User: How does this antibody Fv sit on its target, a DUF541 domain-containing protein from Microbacteriaceae?

Target: MTKVVGTLRSTETQDSEGSGDNISEARQAAIAALNLDGFELQQVNTVTSKATGETTIKARARSTATKPLEASGANYSAALESYRASVLEGWQSQNLREVRE

Starting design: VH: QVQLVESGGGVVRPGRSLRLSCAASGFTFSDSEMNWVRQAPGKGLEWVAYIHSRRNKKYYRDSVKGRFTISRDDSKNTLYLQMNSLRTEDTAVYYCARDNAFDGSGYITDDYGLVWGLGTTVTVSS VL: DIVMTQSPLSLSVTPGEPASISCRSSQSVGVVNGISFLDWYLQKPGHSPQLLIYLNSYRASGVPDRFSGSGSGTEYTLKISRVEAEDVGVYYCMQEGPYSLTFGQGTKLEIK

Backbone model:
Amino acid sequence: MTKVVGTLRSTETQDSEGSGDNISEARQAAIAALNLDGFELQQVNTVTSKATGETTIKARARSTATKPLEASGANYSAALESYRASVLEGWQSQNLREVRE
Amino acid sequence: QVQLVESGGGVVRPGRSLRLSCAASGFTFSDSEMNWVRQAPGKGLEWVAYIHSRRNKKYYRDSVKGRFTISRDDSKNTLYLQMNSLRTEDTAVYYCARDNAFDGSGYITDDYGLVWGLGTTVTVSS
Amino acid sequence: DIVMTQSPLSLSVTPGEPASISCRSSQSVGVVNGISFLDWYLQKPGHSPQLLIYLNSYRASGVPDRFSGSGSGTEYTLKISRVEAEDVGVYYCMQEGPYSLTFGQGTKLEIK
């Protein structure tokens, strides 16, 4: 029997926008609009409106949720196939490794 | 690629004037907030002035207010610092610095923070 | 006016050893949703400053994970877990505000 283990991390994201008279004010507004409970900031980027001259910041946060995943099989290929089949939509596998016995 | 090239530094006596220029390329200058930051010999960094991308908003450190004027010419992709009534304590390397810029596509293009030029040296001595 | 004070002002480190640089502000830097508006820059010898850490704890693109930032309120720390020869230069903390920027005095890092 062969065993593989890994960690799933949620792919859920939040997006926000913030505006202000300058980049600093817009950054603060965009960050304030995120709910960072269970999320971590991923991106903070500037967009300036050509029509208004107003600075807009777009921010993204990604979920910090993780859970373990493991699978077994008669050999490595079978264990890996079972593992990959168990990865649910909305989750991404990380740190996959074979467990030595 | 982003480039910022300062010029106009030199050696002048106290009380005189200099005008610094910063030629910008590789990004949409008219969408960028711009700063001047200086570094006296053997000393740390000191913010000098800020100019908004589209609004007539300018901010200065207290020690240069009334003597220095930041300005920009978006048609020439050039930032300026007019320095009047220069003092020996204004001796420094002067950097122009761009805050995060819009690439013209409406989408995220750059890392957070300032991108700095090469600097130009101003020496004020009698 | 926010005054940013770094400690130490000079640091000599054996390659492979850790380094720690403190930055203290005279009043709280901007904080939004638990995120502090404090950045770290490195000026390598003969070069312009470059961003290392933004918003206290976020590494700029291309910055190795041996660099980390932490802190809150008026006290902030930059850590280098294992110093390498390419890390020499002067490190600056900077608070970013809506109308001005303020740098610390800088910390010069050298290799023993």

Reply: The heavy chain (HC) and light chain (LC), each numbered sequentially along the sequence shown, gather around a target helix. HC Arg55 and Lys57 form salt bridges with target Asp21 just before it, while HC Asp99 and LC Glu96 pair with the helix's Arg27. CDR-L1 covers target Gln28, Ile31 and Ala32, and CDR-H3 reaches a target strand at Asn45 and Val47. All structures and binding changes here are computed, and none is confirmed by measurement.

User: Does LC Asn33 to Lys improve or worsen predicted binding?

Reply: Neither; it looks neutral. This CDR-L1 asparagine hydrogen-bonds to the target backbone at Ile31 and Leu34. Lysine bonds to it at Ala32 and Leu34, which may be a fair exchange, although LC Ile35 loses touch with target Ile31. The starting design remains the running best.

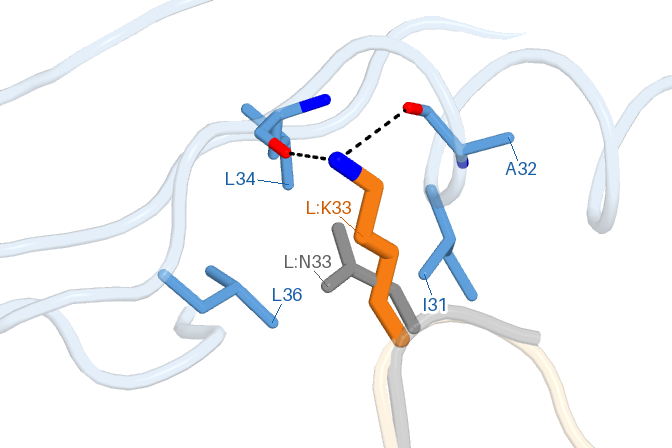
LC Asn33 to Lys, with the old side chain gray, the new one orange, and target Ile31, Ala32, Leu34 and Leu36 blue. Each close-up shows one of several predicted models, with close polar atoms joined by dashes; the discussion ignores those that don't recur across predictions.

User: Is the target predicted to be bound less tightly after HC Ala101 to Gly?

Reply: No, about equally tightly. Neither residue makes a steady target contact from this CDR-H3 position, so the methyl group seems to matter little. Alanine stays.

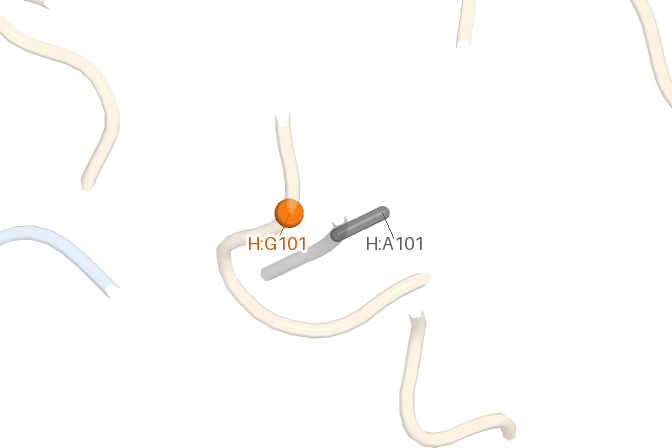
HC Ala101 to Gly, with no target residue near enough to draw.

User: Does the HC Phe102 to Gly variant bind more tightly than the running best in the predictions?

Reply: Yes, more tightly, and the swap is carried forward. The phenylalanine in CDR-H3 rests against target Val47, whereas glycine only grazes target Thr46. The contacts don't explain the gain, though shedding a bulky ring may let the loop settle more comfortably beside the strand.

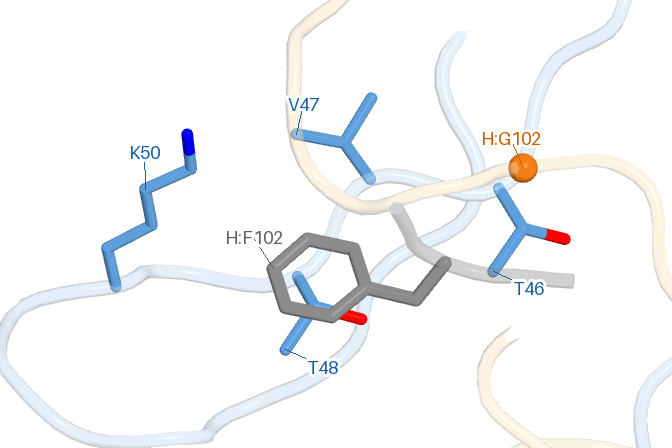
HC Phe102 to Gly beside target Thr46, Val47, Thr48 and Lys50.

User: Does HC Tyr107 to Asp improve the computed affinity?

Reply: No, it holds steady. The CDR-H3 tyrosine lies against target Asn45, which the shorter aspartate scarcely reaches, and HC Tyr112 loses its contact with target Val44. Those losses appear tolerable, but the swap is not kept.

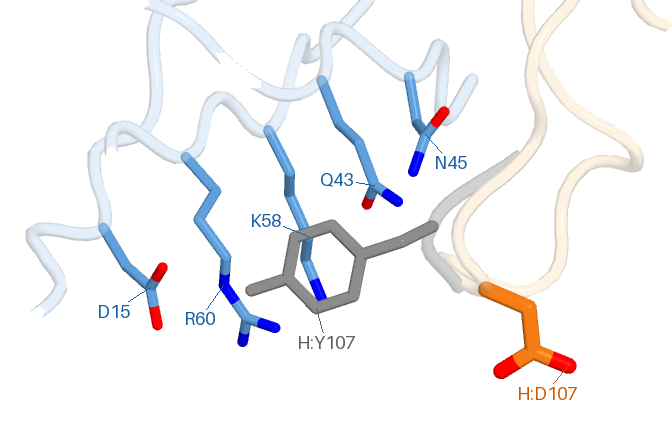
HC Tyr107 to Asp, shown with target Asp15, Gln43, Asn45, Lys58 and Arg60.

User: Is predicted binding lower or higher after LC Asn33 to Tyr?

Reply: Far lower, so asparagine stays. In the running best it hydrogen-bonds to the backbone of target Ile31 and Leu34 and nestles against Ile31 and Leu36. The tyrosine variant cannot be placed reliably, so its contacts are unknown. A large, rigid ring may not fit where asparagine or a flexible lysine can.

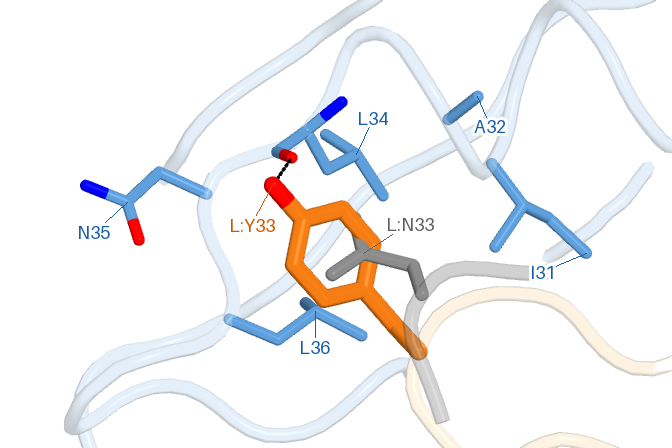
LC Asn33 to Tyr near target Ile31, Ala32, Leu34, Asn35 and Leu36.

User: If the running best acquires LC Asn33 to Met, which way is binding expected to move?

Reply: Downward, most likely, and the swap is dropped. Methionine touches target Ile31 and Ala32 but makes neither of asparagine's hydrogen bonds. Since lysine keeps bonds to the target backbone and is tolerated, the position seems to need a hydrogen-bond donor that can fit against the end of the helix.

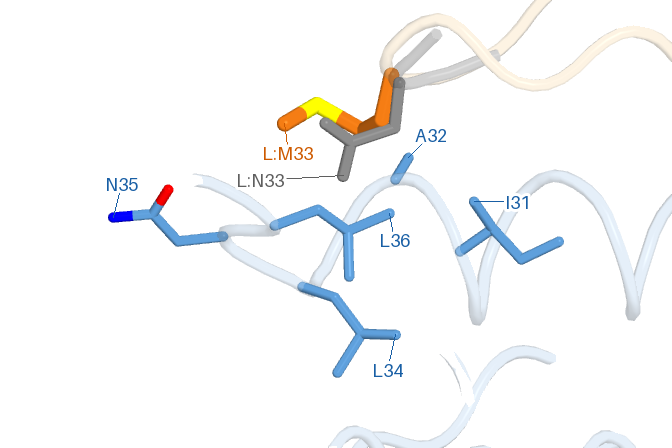
LC Asn33 to Met near target Ile31, Ala32, Leu34, Asn35 and Leu36.

User: Can you tell me whether HC Lys57 to Asn improves or worsens modelled binding?

Reply: Neither; this round looks neutral. In CDR-H2, a salt bridge to target Asp21 gives way to a hydrogen bond with that residue's backbone. Elsewhere, the HC Tyr107 backbone gains a hydrogen bond to target Asn45, and HC Glu33 stops touching target Asn22. These changes may cancel out. Lysine stays.

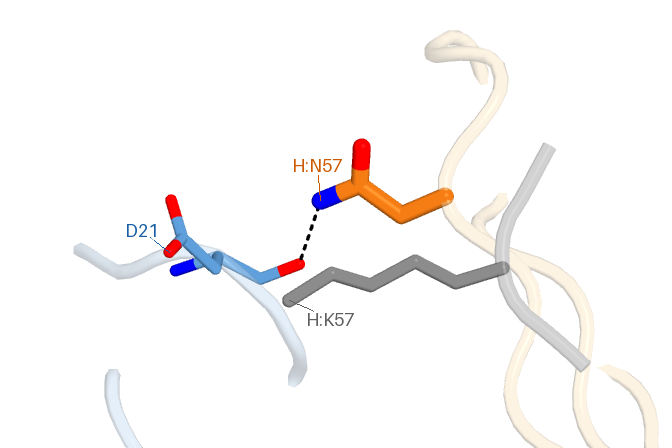
HC Lys57 to Asn beside target Asp21.

User: Will the predicted grip on the target loosen after LC Phe37 to His?

Reply: Yes, it loosens, so phenylalanine remains. Its ring in CDR-L1 lies across target Arg27, Gln28 and Ile31. The histidine variant has no dependable pose to compare, but a smaller, more polar ring plausibly covers this face of the helix less well.

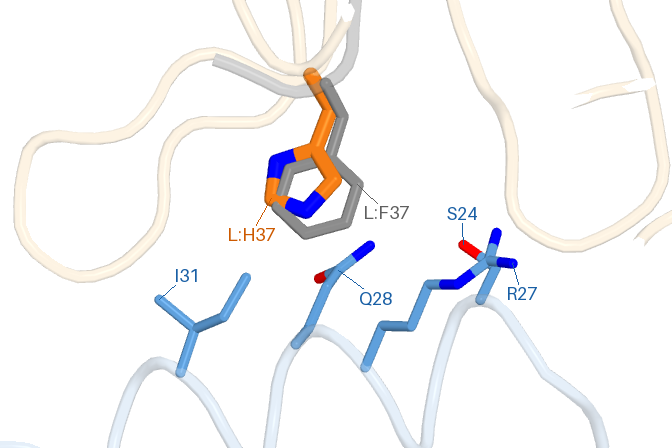
LC Phe37 to His with target Ser24, Arg27, Gln28 and Ile31.

User: Is the HC Ala101 to Lys variant expected to bind more tightly than the running best?

Reply: No, less tightly, and it is set aside. Both alanine and lysine merely brush target Thr46, so the contacts offer no explanation. With glycine tolerated earlier, this part of CDR-H3 may accept small residues more readily than a long, charged one.

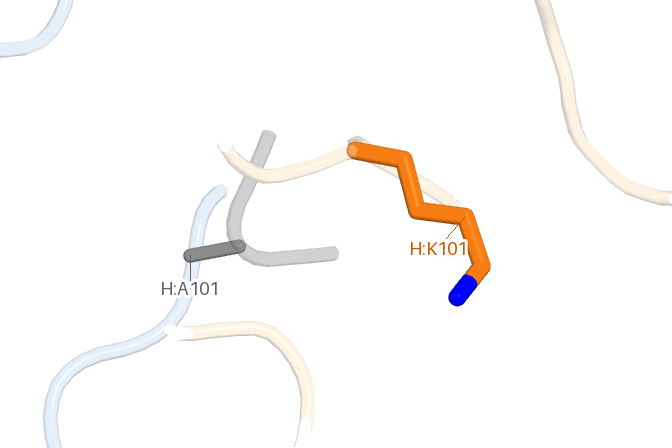
HC Ala101 to Lys, with the old binder laid onto the new pose and no target residue close enough to show.

User: Could you tell me whether LC Gly30 to Ile improves predicted affinity?

Reply: Yes, it improves, and this variant becomes the running best. Glycine has no lasting target contact, while isoleucine reaches target Gln28. The branched side chain probably extends the surface that CDR-L1 buries on the helix, since even a polar glutamine has methylene groups to lean on.

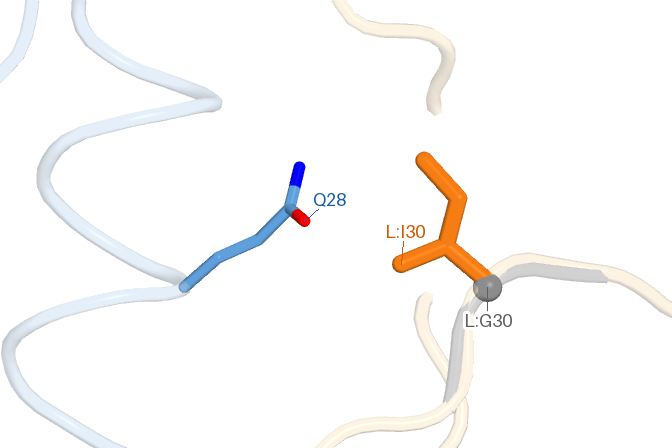
LC Gly30 to Ile beside target Gln28.

User: Is computed binding lower or higher after HC Tyr112 to Glu?

Reply: Lower, so tyrosine stays. Both side chains reach from CDR-H3 to target Arg27 and Val44, and glutamate even adds a salt bridge to the arginine. However, HC Asp99 and LC Glu96 already pair with that charge. Another acid may cost more in lost hydration and repulsion than it returns, and it offers less nonpolar surface than the ring.

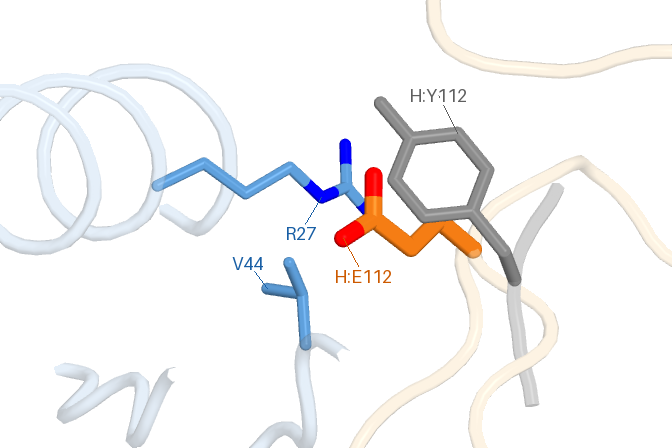
HC Tyr112 to Glu with target Arg27 and Val44.

User: Suppose the running best acquires HC Ile108 to Glu. Where does predicted binding move?

Reply: Probably nowhere; it stays flat. The CDR-H3 isoleucine touches target Gln43 and Asn45. Glutamate touches target Asn45 and Val47, hydrogen-bonds to the former and forms a salt bridge with target Lys58. Hydrogen bonds also appear between the backbones of HC Thr109 and target Thr46, and from LC Tyr58 to the backbone of target Leu41. The new polar contacts may only repay the cost of displacing water. Isoleucine stays.

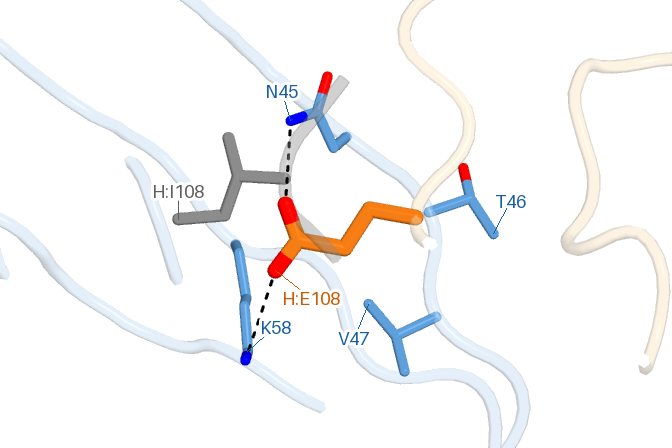
HC Ile108 to Glu near target Asn45, Thr46, Val47 and Lys58, with the old binder overlaid on the new pose.

User: Does LC Tyr58 to Leu help or hurt modelled binding?

Reply: It helps, and the swap joins the running best. Tyrosine in CDR-L2 contacts target Leu41, while leucine contacts both Leu41 and Gln42. LC Leu55 now meets target Ile31 and Val44, and HC Ile108 meets target Val47. The smaller side chain may let the binder close in on this hydrophobic surface.

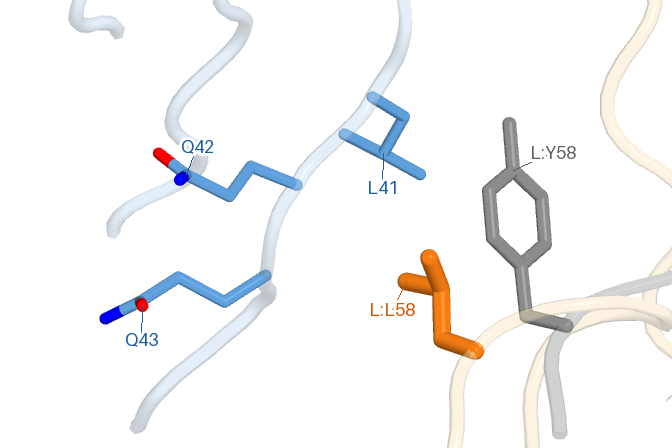
LC Tyr58 to Leu beside target Leu41, Gln42 and Gln43.

User: Is the target expected to be held less tightly after HC Gly106 to Thr?

Reply: No, about as tightly. Glycine in CDR-H3 skims target Thr48 and Lys50, and threonine finds no consistent partner. HC Asp111 gains a hydrogen bond to the backbone of target Thr46, while HC Ile108 loses target Val47, possibly an even trade. Glycine is retained.

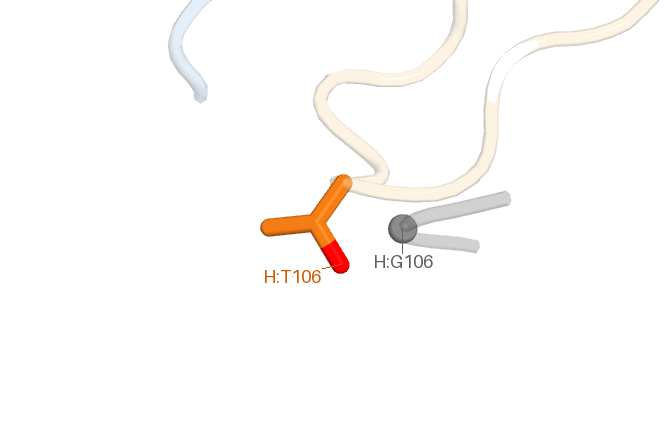
HC Gly106 to Thr, with the old binder superimposed on the new pose and no target residue within drawing range.

User: Does the LC Phe37 to Ser variant have tighter predicted binding than the running best?

Reply: No, weaker, so phenylalanine is kept. Serine holds none of the ring's contacts with target Arg27, Gln28 and Ile31, and LC Ile30 also loses target Gln28. Together with the histidine round, this suggests that the position needs a large nonpolar surface.

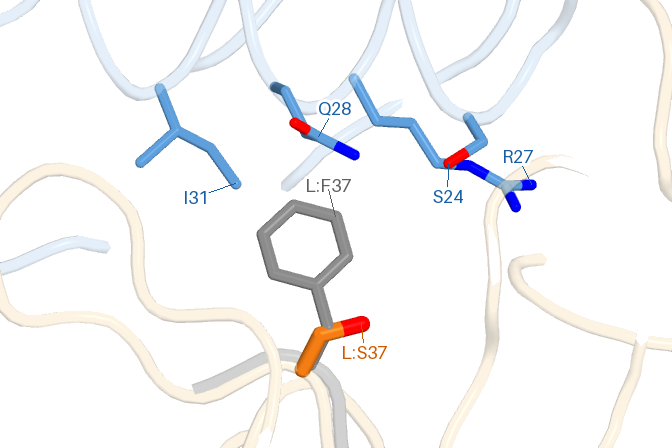
LC Phe37 to Ser with target Ser24, Arg27, Gln28 and Ile31.

User: Which design ranks highest overall?

Reply: The one combining HC Phe102 to Gly, LC Gly30 to Ile and LC Tyr58 to Leu. It is predicted to bind far better than the start, with moderate confidence in its modelled interface.

Its sequence: VH: QVQLVESGGGVVRPGRSLRLSCAASGFTFSDSEMNWVRQAPGKGLEWVAYIHSRRNKKYYRDSVKGRFTISRDDSKNTLYLQMNSLRTEDTAVYYCARDNAGDGSGYITDDYGLVWGLGTTVTVSS VL: DIVMTQSPLSLSVTPGEPASISCRSSQSVIVVNGISFLDWYLQKPGHSPQLLIYLNSLRASGVPDRFSGSGSGTEYTLKISRVEAEDVGVYYCMQEGPYSLTFGQGTKLEIK

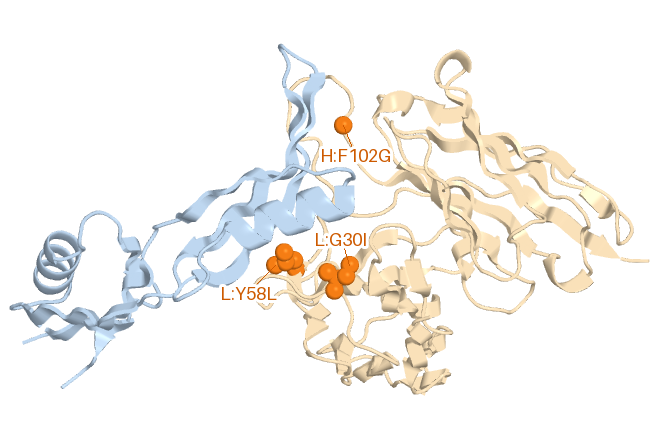
The whole complex, with the target pale blue, the binder pale orange, and the changed residues HC Gly102, LC Ile30 and LC Leu58 as orange spheres.

User: What does this target want from a binder?

Reply: The predictions favor nonpolar cover for the target helix and neighboring strand: LC Phe37 over Arg27, Gln28 and Ile31, LC Ile30 against Gln28, LC Leu58 at Leu41 and Gln42, and HC Tyr112 spanning Arg27 and Val44. They also favor a donor to the target backbone at LC 33, either asparagine or lysine, and glycine over phenylalanine at HC 102. Salt bridges to target Asp21 and Arg27 persist in the top design, though the one from HC Lys57 appears replaceable.

They disfavor tyrosine or methionine at LC 33, smaller polar residues at LC 37, lysine at HC 101 and glutamate at HC 112. An added salt bridge brings no predicted gain at HC 108 or HC 112, so a close nonpolar fit looks more promising here than extra charge.